# Editing an antibody Fv against a Massilia zinc-finger domain

An aspartate follows directly on two closely spaced cysteines, placing a negative charge in a loop at the binding site. The target is a transcription factor zinc-finger domain-containing protein from an unclassified Massilia, possibly just one domain of it. Every structure and binding effect here is computed, and none is measured.

Target: MEAYWYKVCPRCDGQGRLVICKRSDNGALFFHCDECEAAWNTAPEIGDPGKVFMGLDIPATRAGMDDIARHGWTQYAKKPYHK

Starting antibody Fv: VH: QVQLQQSDAELVKPGASVKISCKASGYTYKKYFMHWVKQKPEQGLEWIGYIFHYNGGTKYNEKFKGKATLTADKSSSTAYMQLNSLTSEDSAVYFCKMSGYDYWGQGTTLTVSS VL: DIVMTQSQKFMSTSLGNRVSVTCKASQNIDNDLAWFQQKPGQSPKTLIYSASYRVSGVPDRFTGSGSGTDFTLTINNVQSEDLAEYFCQQYYDKPPTFGGGTKLEIK

In silico complex, binder last:
């Protein structure tokens, strides 16, 4: 399954990539930094220290294109994610 | 609240080395970068590099490779920057910055004088 | 390295005026730009990230605009506490680099 990332993470000054992820409990999508683990629920909130969350208690996976398209997030799937 | 406390100002001779410390307290998440930034009087800011608290990984601006060495002591939550072979060009204020926007140390002034 | 240029080193204004601080990147950086404020004797403070998004708690008289290579920080209704130096920083590519700064003086 191919995963996607949107942009570099502003919290770690561009060190990480914001990967599109899916919560296992409800299927909601969010952005997650692959280095500092900062996360945001929506694109406009990316970088806002008042909206960031860290260390999810709820399992999540990387979102595939089927989930991304279903949520109307294709505009954020800018680059294939390879780690 | 997160606080970063840096070591005191240093006055040193050319050719010496110094080690500047940055002690973190009040943080809640352990996967953070500690960045170091140089600010010369009447000049801008320069990024030196980071140390990743979680695994000790480092990255350096090429300009500072060989000049700066970044280390950390996880048990004391303290990051260190060693500056070697000091010249007057190294006279500056040095900041540590934790990943996040408002987590800066107070700065450590280094004066290298002949 | 991506060079960030702030062509105005000093700006002087009066209370209540609008001022614009500019920053130019030597190559496209999309919107991966932050603005910092540094008051005299203090550490820097982040005002704007992603070119146009305000950090929570920053007054809405601070606005950021631009993308690609040309960026602007606009301060509306300048207040006495806005006496500071303003820096841009790109985080698009390594190493992150800063503009040279613009000192705002209030008459």
């Amino acid at each position: 399954m191919e995963a996607y990332w949107y942009k570099v993470c502003p919290r770690c000054d561009g060190q990480g990539r914001l990967v599109i992820c899916k919560r296992s409990d409800n299927g909601a999508l969010f952005f997650h930094c692959d280095e500092c683990e900062a996360a945001w629920n929506t694109a406009p909130e990316i970088g806002d220290p008042g909206k960031v969350f860290m260390g999810l208690d709820i399992p999540a996976t990387r979102a595939g294109m089927d989930d991304i398209a279903r949520h109307g997030w294709t505009q954020y799937a800018k680059k294939p994610y390879h780690k | 609240q997160v606080q970063l406390q840096q070591s005191d100002a240093e006055l040193v001779k050319p050719g010496a080395s110094v080690k500047i410390s940055c002690k973190a307290s009040g943080y809640t998440y352990k996967k953070y970068f500690m960045h170091w930034v140089k600010q010369k009087p009447e000049q801008g800011l320069e990024w030196i590099g980071y140390i990743f608290h979680y695994n000790g990984g480092t990255k350096y601006n090429e300009k500072f490779k060989g000049k700066a060495t970044l280390t950390a002591d996880k048990s004391s939550s303290t990051a260190y920057m060693q500056l070697n072979s000091l010249t007057s060009e190294d006279s500056a204020v040095y900041f540590c910055k934790m990943s996040g926007y408002d987590y800066w140390g107070q700065g450590t002034t280094l004066t290298v004088s002949s | 390295d991506i060079v960030m240029t702030q062509s105005q080193k000093f700006m002087s204004t009066s209370l209540g005026n609008r001022v614009s601080v500019t920053c130019k990147a030597s190559q496209n950086i999309d919107n991966d730009l932050a603005w910092f404020q540094q008051k005299p004797g203090q550490s820097p403070k982040t005002l704007i990230y992603s070119a146009s998004y305000r950090v929570s708690g920053v007054p809405d008289r601070f606005t950021g605009s631009g993308s690609g290579t040309d960026f602007t920080l606009t301060i509306n209704n300048v207040q006495s506490e806005d006496l500071a130096e303003y820096f841009c920083q790109q985080y698009y590519d390594k190493p992150p680099t800063f503009g040279g700064g613009t000192k705002l003086e209030i008459k």

H: and L: mark the binder's heavy and light chains, each numbered sequentially. Unprefixed residues belong to the target. The aspartate is D13, which starts out in a salt bridge with H:K97.

## 1. H:Y29H/L:Y91N

In this model, H:Y29H/L:Y91N appears to leave the binder worse at binding the target. H:Y29 rests against M54 and G55, while L:Y91, in CDR-L3, covers V8, P10, D13 and G14. The variant has no reliable pose. Smaller polar side chains may cover these surfaces poorly, but the edits cannot be judged separately.

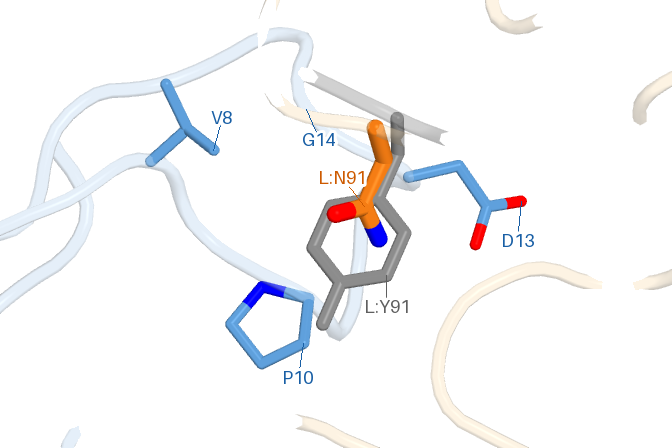
L:Y91N near V8, P10, D13 and G14, with the old side chain gray, the new one orange and target residues blue. Throughout, dashed lines are the polar contacts of just the one model drawn; only those that persist from model to model count as bonds in the text.

## 2. H:Y101H

H:Y101H is predicted to weaken binding. The CDR-H3 tyrosine lies against R11, G47 and P49, and with histidine the complex cannot be placed confidently. The smaller ring probably bridges these two target loops less well.

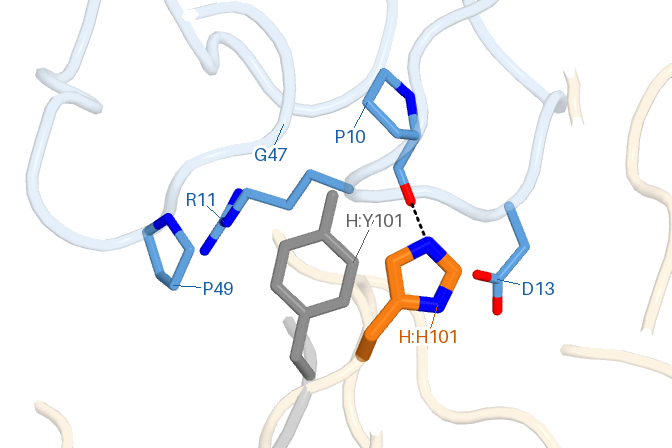
H:Y101H with P10, R11, D13, G47 and P49.

## 3. H:Y29L/H:G100A/H:Y101E

With H:Y29L/H:G100A/H:Y101E, the binder is expected to bind far less tightly. Both tyrosine rings go, and a methyl group is added where H:G100 makes a backbone-to-backbone hydrogen bond with R11. No dependable pose emerges, so lost packing and a strained backbone are only possible explanations.

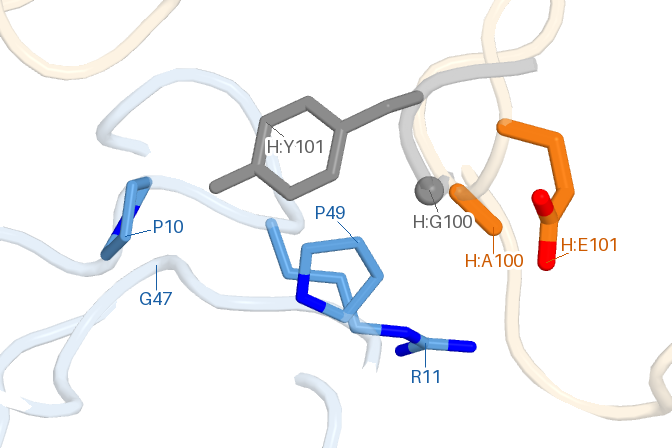
H:G100A and H:Y101E with P10, R11, G47 and P49.

## 4. H:S99Q

The predicted binding outlook for H:S99Q is strongly negative. The CDR-H3 serine only grazes R11 and C12, yet glutamine leaves the pose uncertain. There may be too little room beside the cysteine loop for a long side chain.

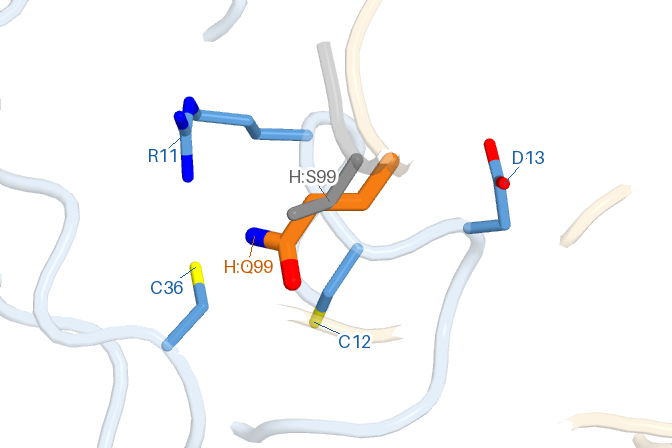
H:S99Q with R11, C12, D13 and C36.

## 5. H:Y50W/H:S99Q

The H:Y50W/H:S99Q variant is modelled to engage the target less strongly than the best design so far. The glutamine returns, and a larger ring replaces H:Y50, which leans on Q15. The setback is milder than with glutamine alone, but without a trustworthy pose no contact explains why.

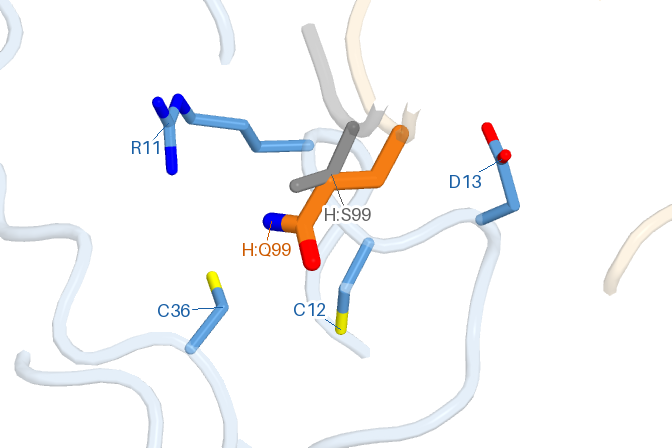
H:S99Q from the paired edit, with R11, C12, D13 and C36.

## 6. H:S99H

In this model, H:S99H appears to make binding worse. A ring replaces the serine's light touch on R11 and C12, and the pose is again unresolved, consistent with limited space. The starting design remains the best design so far.

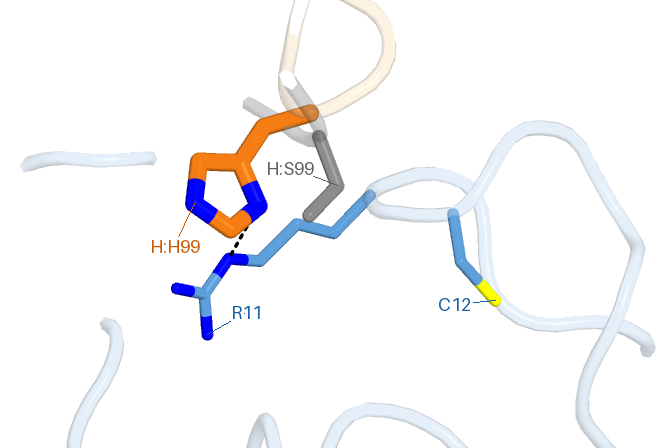
H:S99H with R11 and C12.

## 7. L:S50N

L:S50N is predicted to improve binding. Serine in CDR-L2 hardly reaches K7, P10 and I46, whereas asparagine hydrogen-bonds to K7 and the backbone of I46. Its longer reach and an amide that both donates and accepts probably account for the gain, even though the H:K31 salt bridge to E37 drops out. The edit is carried forward.

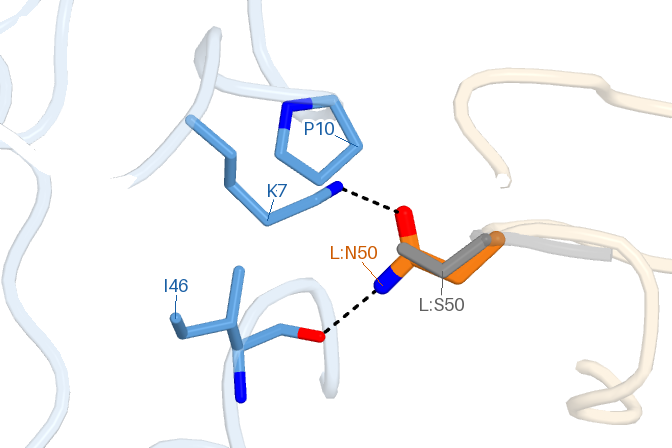
L:S50N with K7, P10 and I46.

## 8. L:Y91K

With L:Y91K, the binder is expected to bind much less tightly. Although D13 is nearby, lysine yields no credible pose. A flexible, charged chain is probably a poor substitute for a flat ring across V8, P10, D13 and G14.

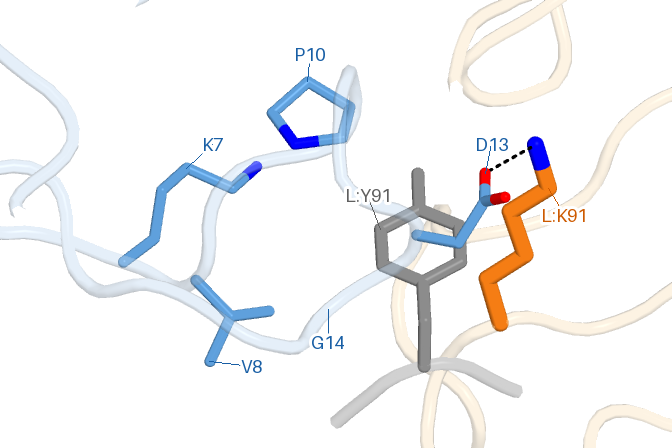
L:Y91K with K7, V8, P10, D13 and G14.

## 9. L:Y53K

For L:Y53K, the computed binding outlook is positive. By now the tyrosine only brushes P44, and lysine does the same, so local contacts do not explain the gain. Elsewhere, H:K31 regains its salt bridge to E37 and H:S99 settles against C12, while H:H35 stops packing against D13. The edit is kept.

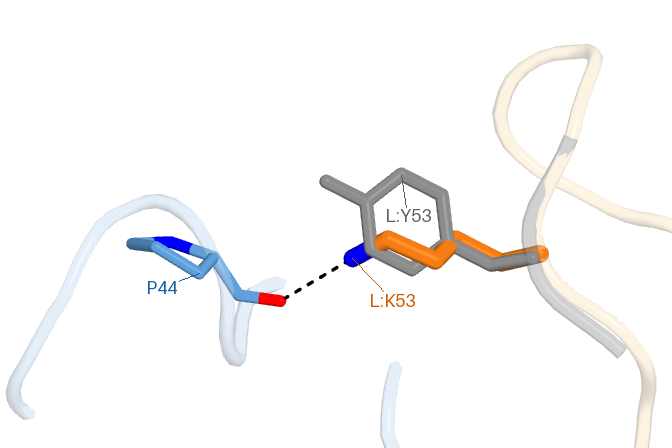
L:Y53K with P44.

## 10. H:Y29K/L:Y49R/L:N50I

The H:Y29K/L:Y49R/L:N50I variant is predicted to engage the target far less strongly than the best design so far. H:K29 gives up the tyrosine's packing against E37 and M54. The framework residue L:Y49 lies on G47 and hydrogen-bonds to the D48 backbone, but arginine merely skims P10 and G47. L:I50 packs against P10 and cannot make the amide's bonds to K7 and I46.

H:Y101 also loses a hydrogen bond to the G47 backbone. New bonds from L:N31 to K7 and from L:K53 to the I46 backbone apparently do not compensate.

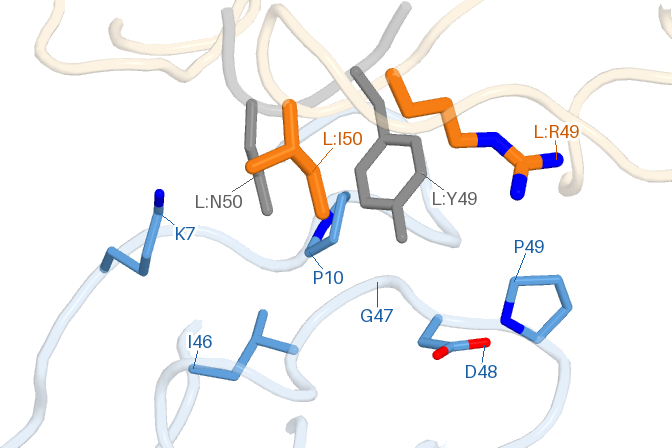
L:Y49R and L:N50I with K7, P10, I46, G47, D48 and P49.

## 11. L:V55L/L:P96L

In this model, L:V55L/L:P96L appears to leave the binder better at binding. L:V55 no longer holds a steady contact, while the longer leucine reaches P49, a natural nonpolar partner. L:L96, like the proline, sits only loosely by D13 and Q15.

H:H35 now packs against and hydrogen-bonds to D13, L:K94 trades packing for a hydrogen bond with Q15, and H:F33 leaves C36. Neither edit can be credited alone, and both are carried forward.

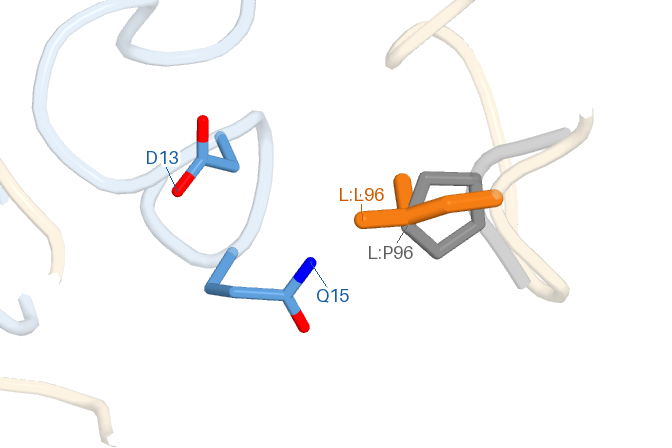
L:P96L with D13 and Q15.

## 12. H:Y101F/L:L55F

H:Y101F/L:L55F is predicted to weaken binding. Without the hydroxyl, H:F101 lies against R11, giving up the G47 backbone bond and the packing on G47 and P49. L:F55 also loses hold of P49. Releasing that loop from both chains is a plausible cause.

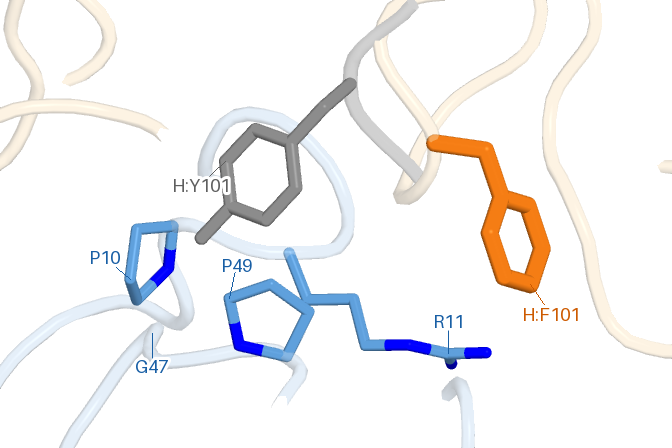
H:Y101F with P10, R11, G47 and P49.

## 13. L:Y49H/L:Y91K

With L:Y49H/L:Y91K, the binder is expected to bind far less tightly. The edits remove the tyrosine at G47 and D48 and the one covering V8, P10, D13 and G14, and no reliable pose remains. L:Y91K alone gives a large predicted loss in step 8, so little can be concluded about the histidine.

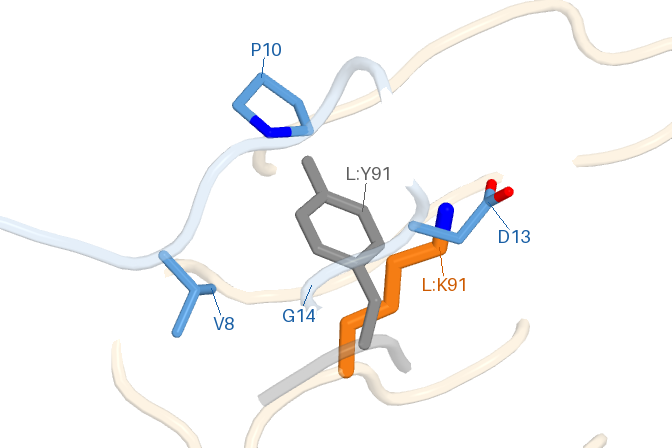
L:Y91K laid onto the earlier design's pose, with V8, P10, D13 and G14.

## 14. H:Y101L

The modelled binding outlook for H:Y101L is negative. Leucine only just meets P10 and G47, losing the tyrosine's backbone bond and its packing against G47 and P49. H:Y29 picks up packing and a backbone hydrogen bond at C36, apparently too little to offset this. Nonpolar bulk alone seems insufficient at H:101.

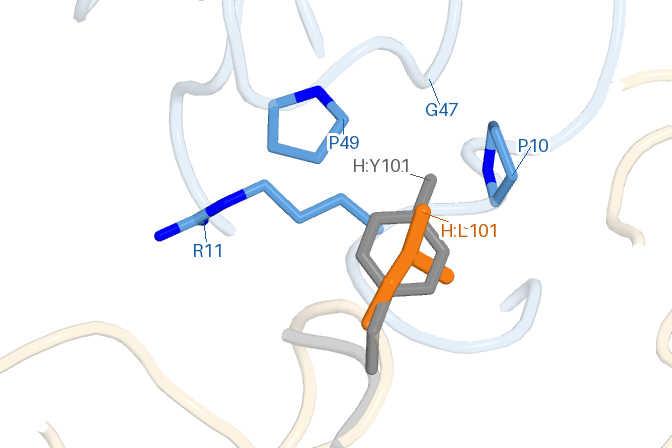
H:Y101L with P10, R11, G47 and P49.

## 15. L:Y49R/L:N50D

The L:Y49R/L:N50D variant is computed to engage the target much less strongly than the best design so far. L:R49 forms a salt bridge with D13 and bonds to the P10 backbone. L:D50 forms a salt bridge with K7 and stays against P10, and L:K53 bonds to the backbones of P44 and I46.

However, the L:Y49 contacts with G47 and D48 vanish, as do the L:N50 bond to I46, the H:Y101 bond to G47 and the L:L55 packing on P49. The hold on this loop seems to matter more than the added charge pairs.

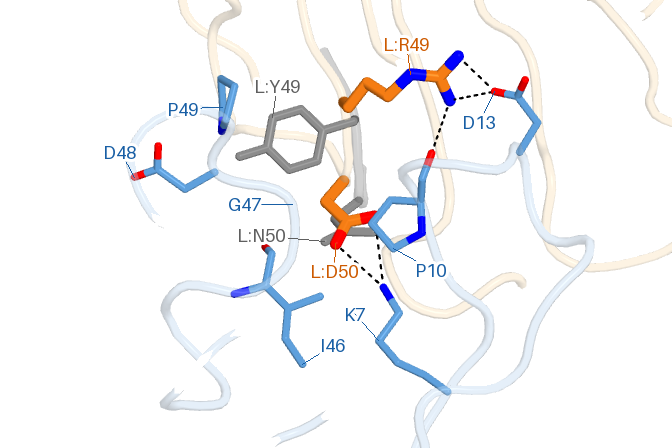
L:Y49R and L:N50D with K7, P10, D13, I46, G47, D48 and P49.

## 16. H:S99D/L:Y92E/L:P95S

In this model, H:S99D/L:Y92E/L:P95S appears to improve binding. H:D99 is short and stays against C12, though it brings a like charge close to D13. L:Y92 grazes V8 and K79, its replacement grazes only V8, and L:95 has no lasting contact before or after.

Nearby, L:L96 now packs against D13 as H:H35 lets go of it. L:K94 swaps its earlier hydrogen bond to Q15 for a backbone one and packs against that residue. CDR-L3 may be seated better, but the contacts give no clear explanation. All three edits are kept.

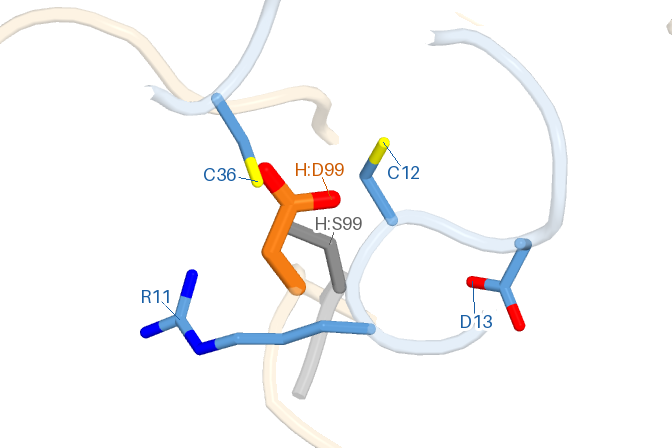
H:S99D with R11, C12, D13 and C36.

## 17. L:N50S/L:Y91F

L:N50S/L:Y91F is predicted to weaken binding sharply. L:F91 preserves the packing across V8, P10, D13 and G14. Serine loses the asparagine's bonds to K7 and I46 and makes only glancing contact with P10, I46 and G47. Together with step 7, this points toward L:50, although a cost from the missing tyrosine hydroxyl cannot be excluded.

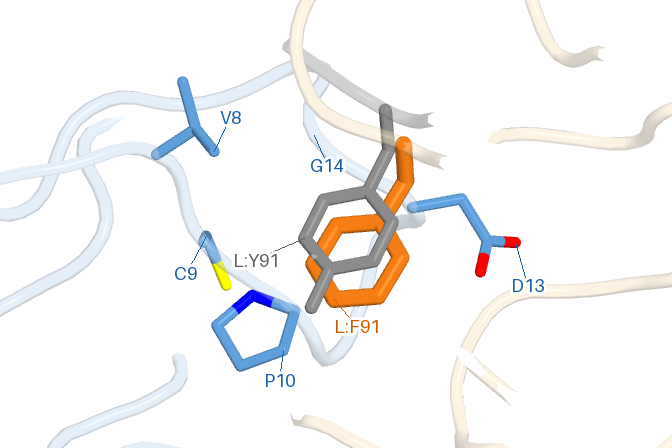
L:Y91F with V8, C9, P10, D13 and G14.

## The resulting design

The best design overall comes from step 16 and carries H:S99D/L:S50N/L:Y53K/L:V55L/L:Y92E/L:P95S/L:P96L. It is predicted to bind far better than the starting design, with a confidently modelled interface.

Final sequence: VH: QVQLQQSDAELVKPGASVKISCKASGYTYKKYFMHWVKQKPEQGLEWIGYIFHYNGGTKYNEKFKGKATLTADKSSSTAYMQLNSLTSEDSAVYFCKMDGYDYWGQGTTLTVSS VL: DIVMTQSQKFMSTSLGNRVSVTCKASQNIDNDLAWFQQKPGQSPKTLIYNASKRLSGVPDRFTGSGSGTDFTLTINNVQSEDLAEYFCQQYEDKSLTFGGGTKLEIK

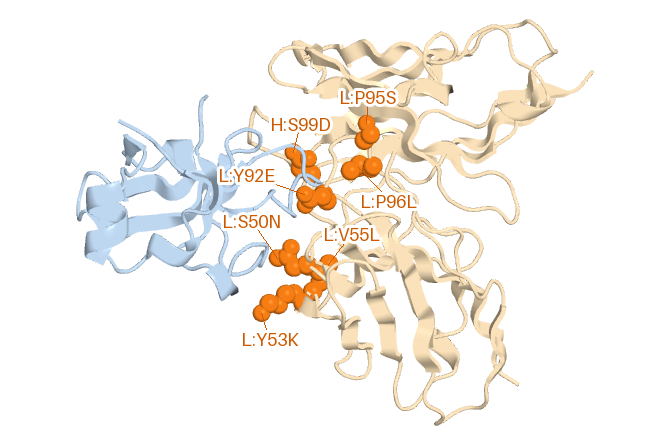
The whole final complex, with the target pale blue, the binder pale orange and side chains that differ from the start as orange spheres.

## What this target wants

The predictions favor holding two target loops at once. On the cysteine loop, they favor an aromatic ring at L:91 over V8, P10, D13 and G14, with tyrosine the best supported. The final model also retains the H:G100 backbone bond to R11, H:F33 against C12, Q15 and E35, and salt bridges from H:K97 to D13, H:K31 to E37 and L:D32 to K7.

From I46 to P49, the predictions favor backbone hydrogen bonds supported by packing: tyrosine at H:101 for G47, tyrosine at L:49 for D48, and asparagine at L:50 linking I46 with K7. Leucine at L:55 suits P49, though its benefit is never isolated. L:53 favors lysine over tyrosine for reasons that remain unclear.

H:99 appears to need a short side chain, serine or aspartate, so glutamine and histidine are best avoided. The predictions also discourage replacing H:Y101, putting lysine at L:91, and trading the hold on the I46 to P49 loop for new salt bridges.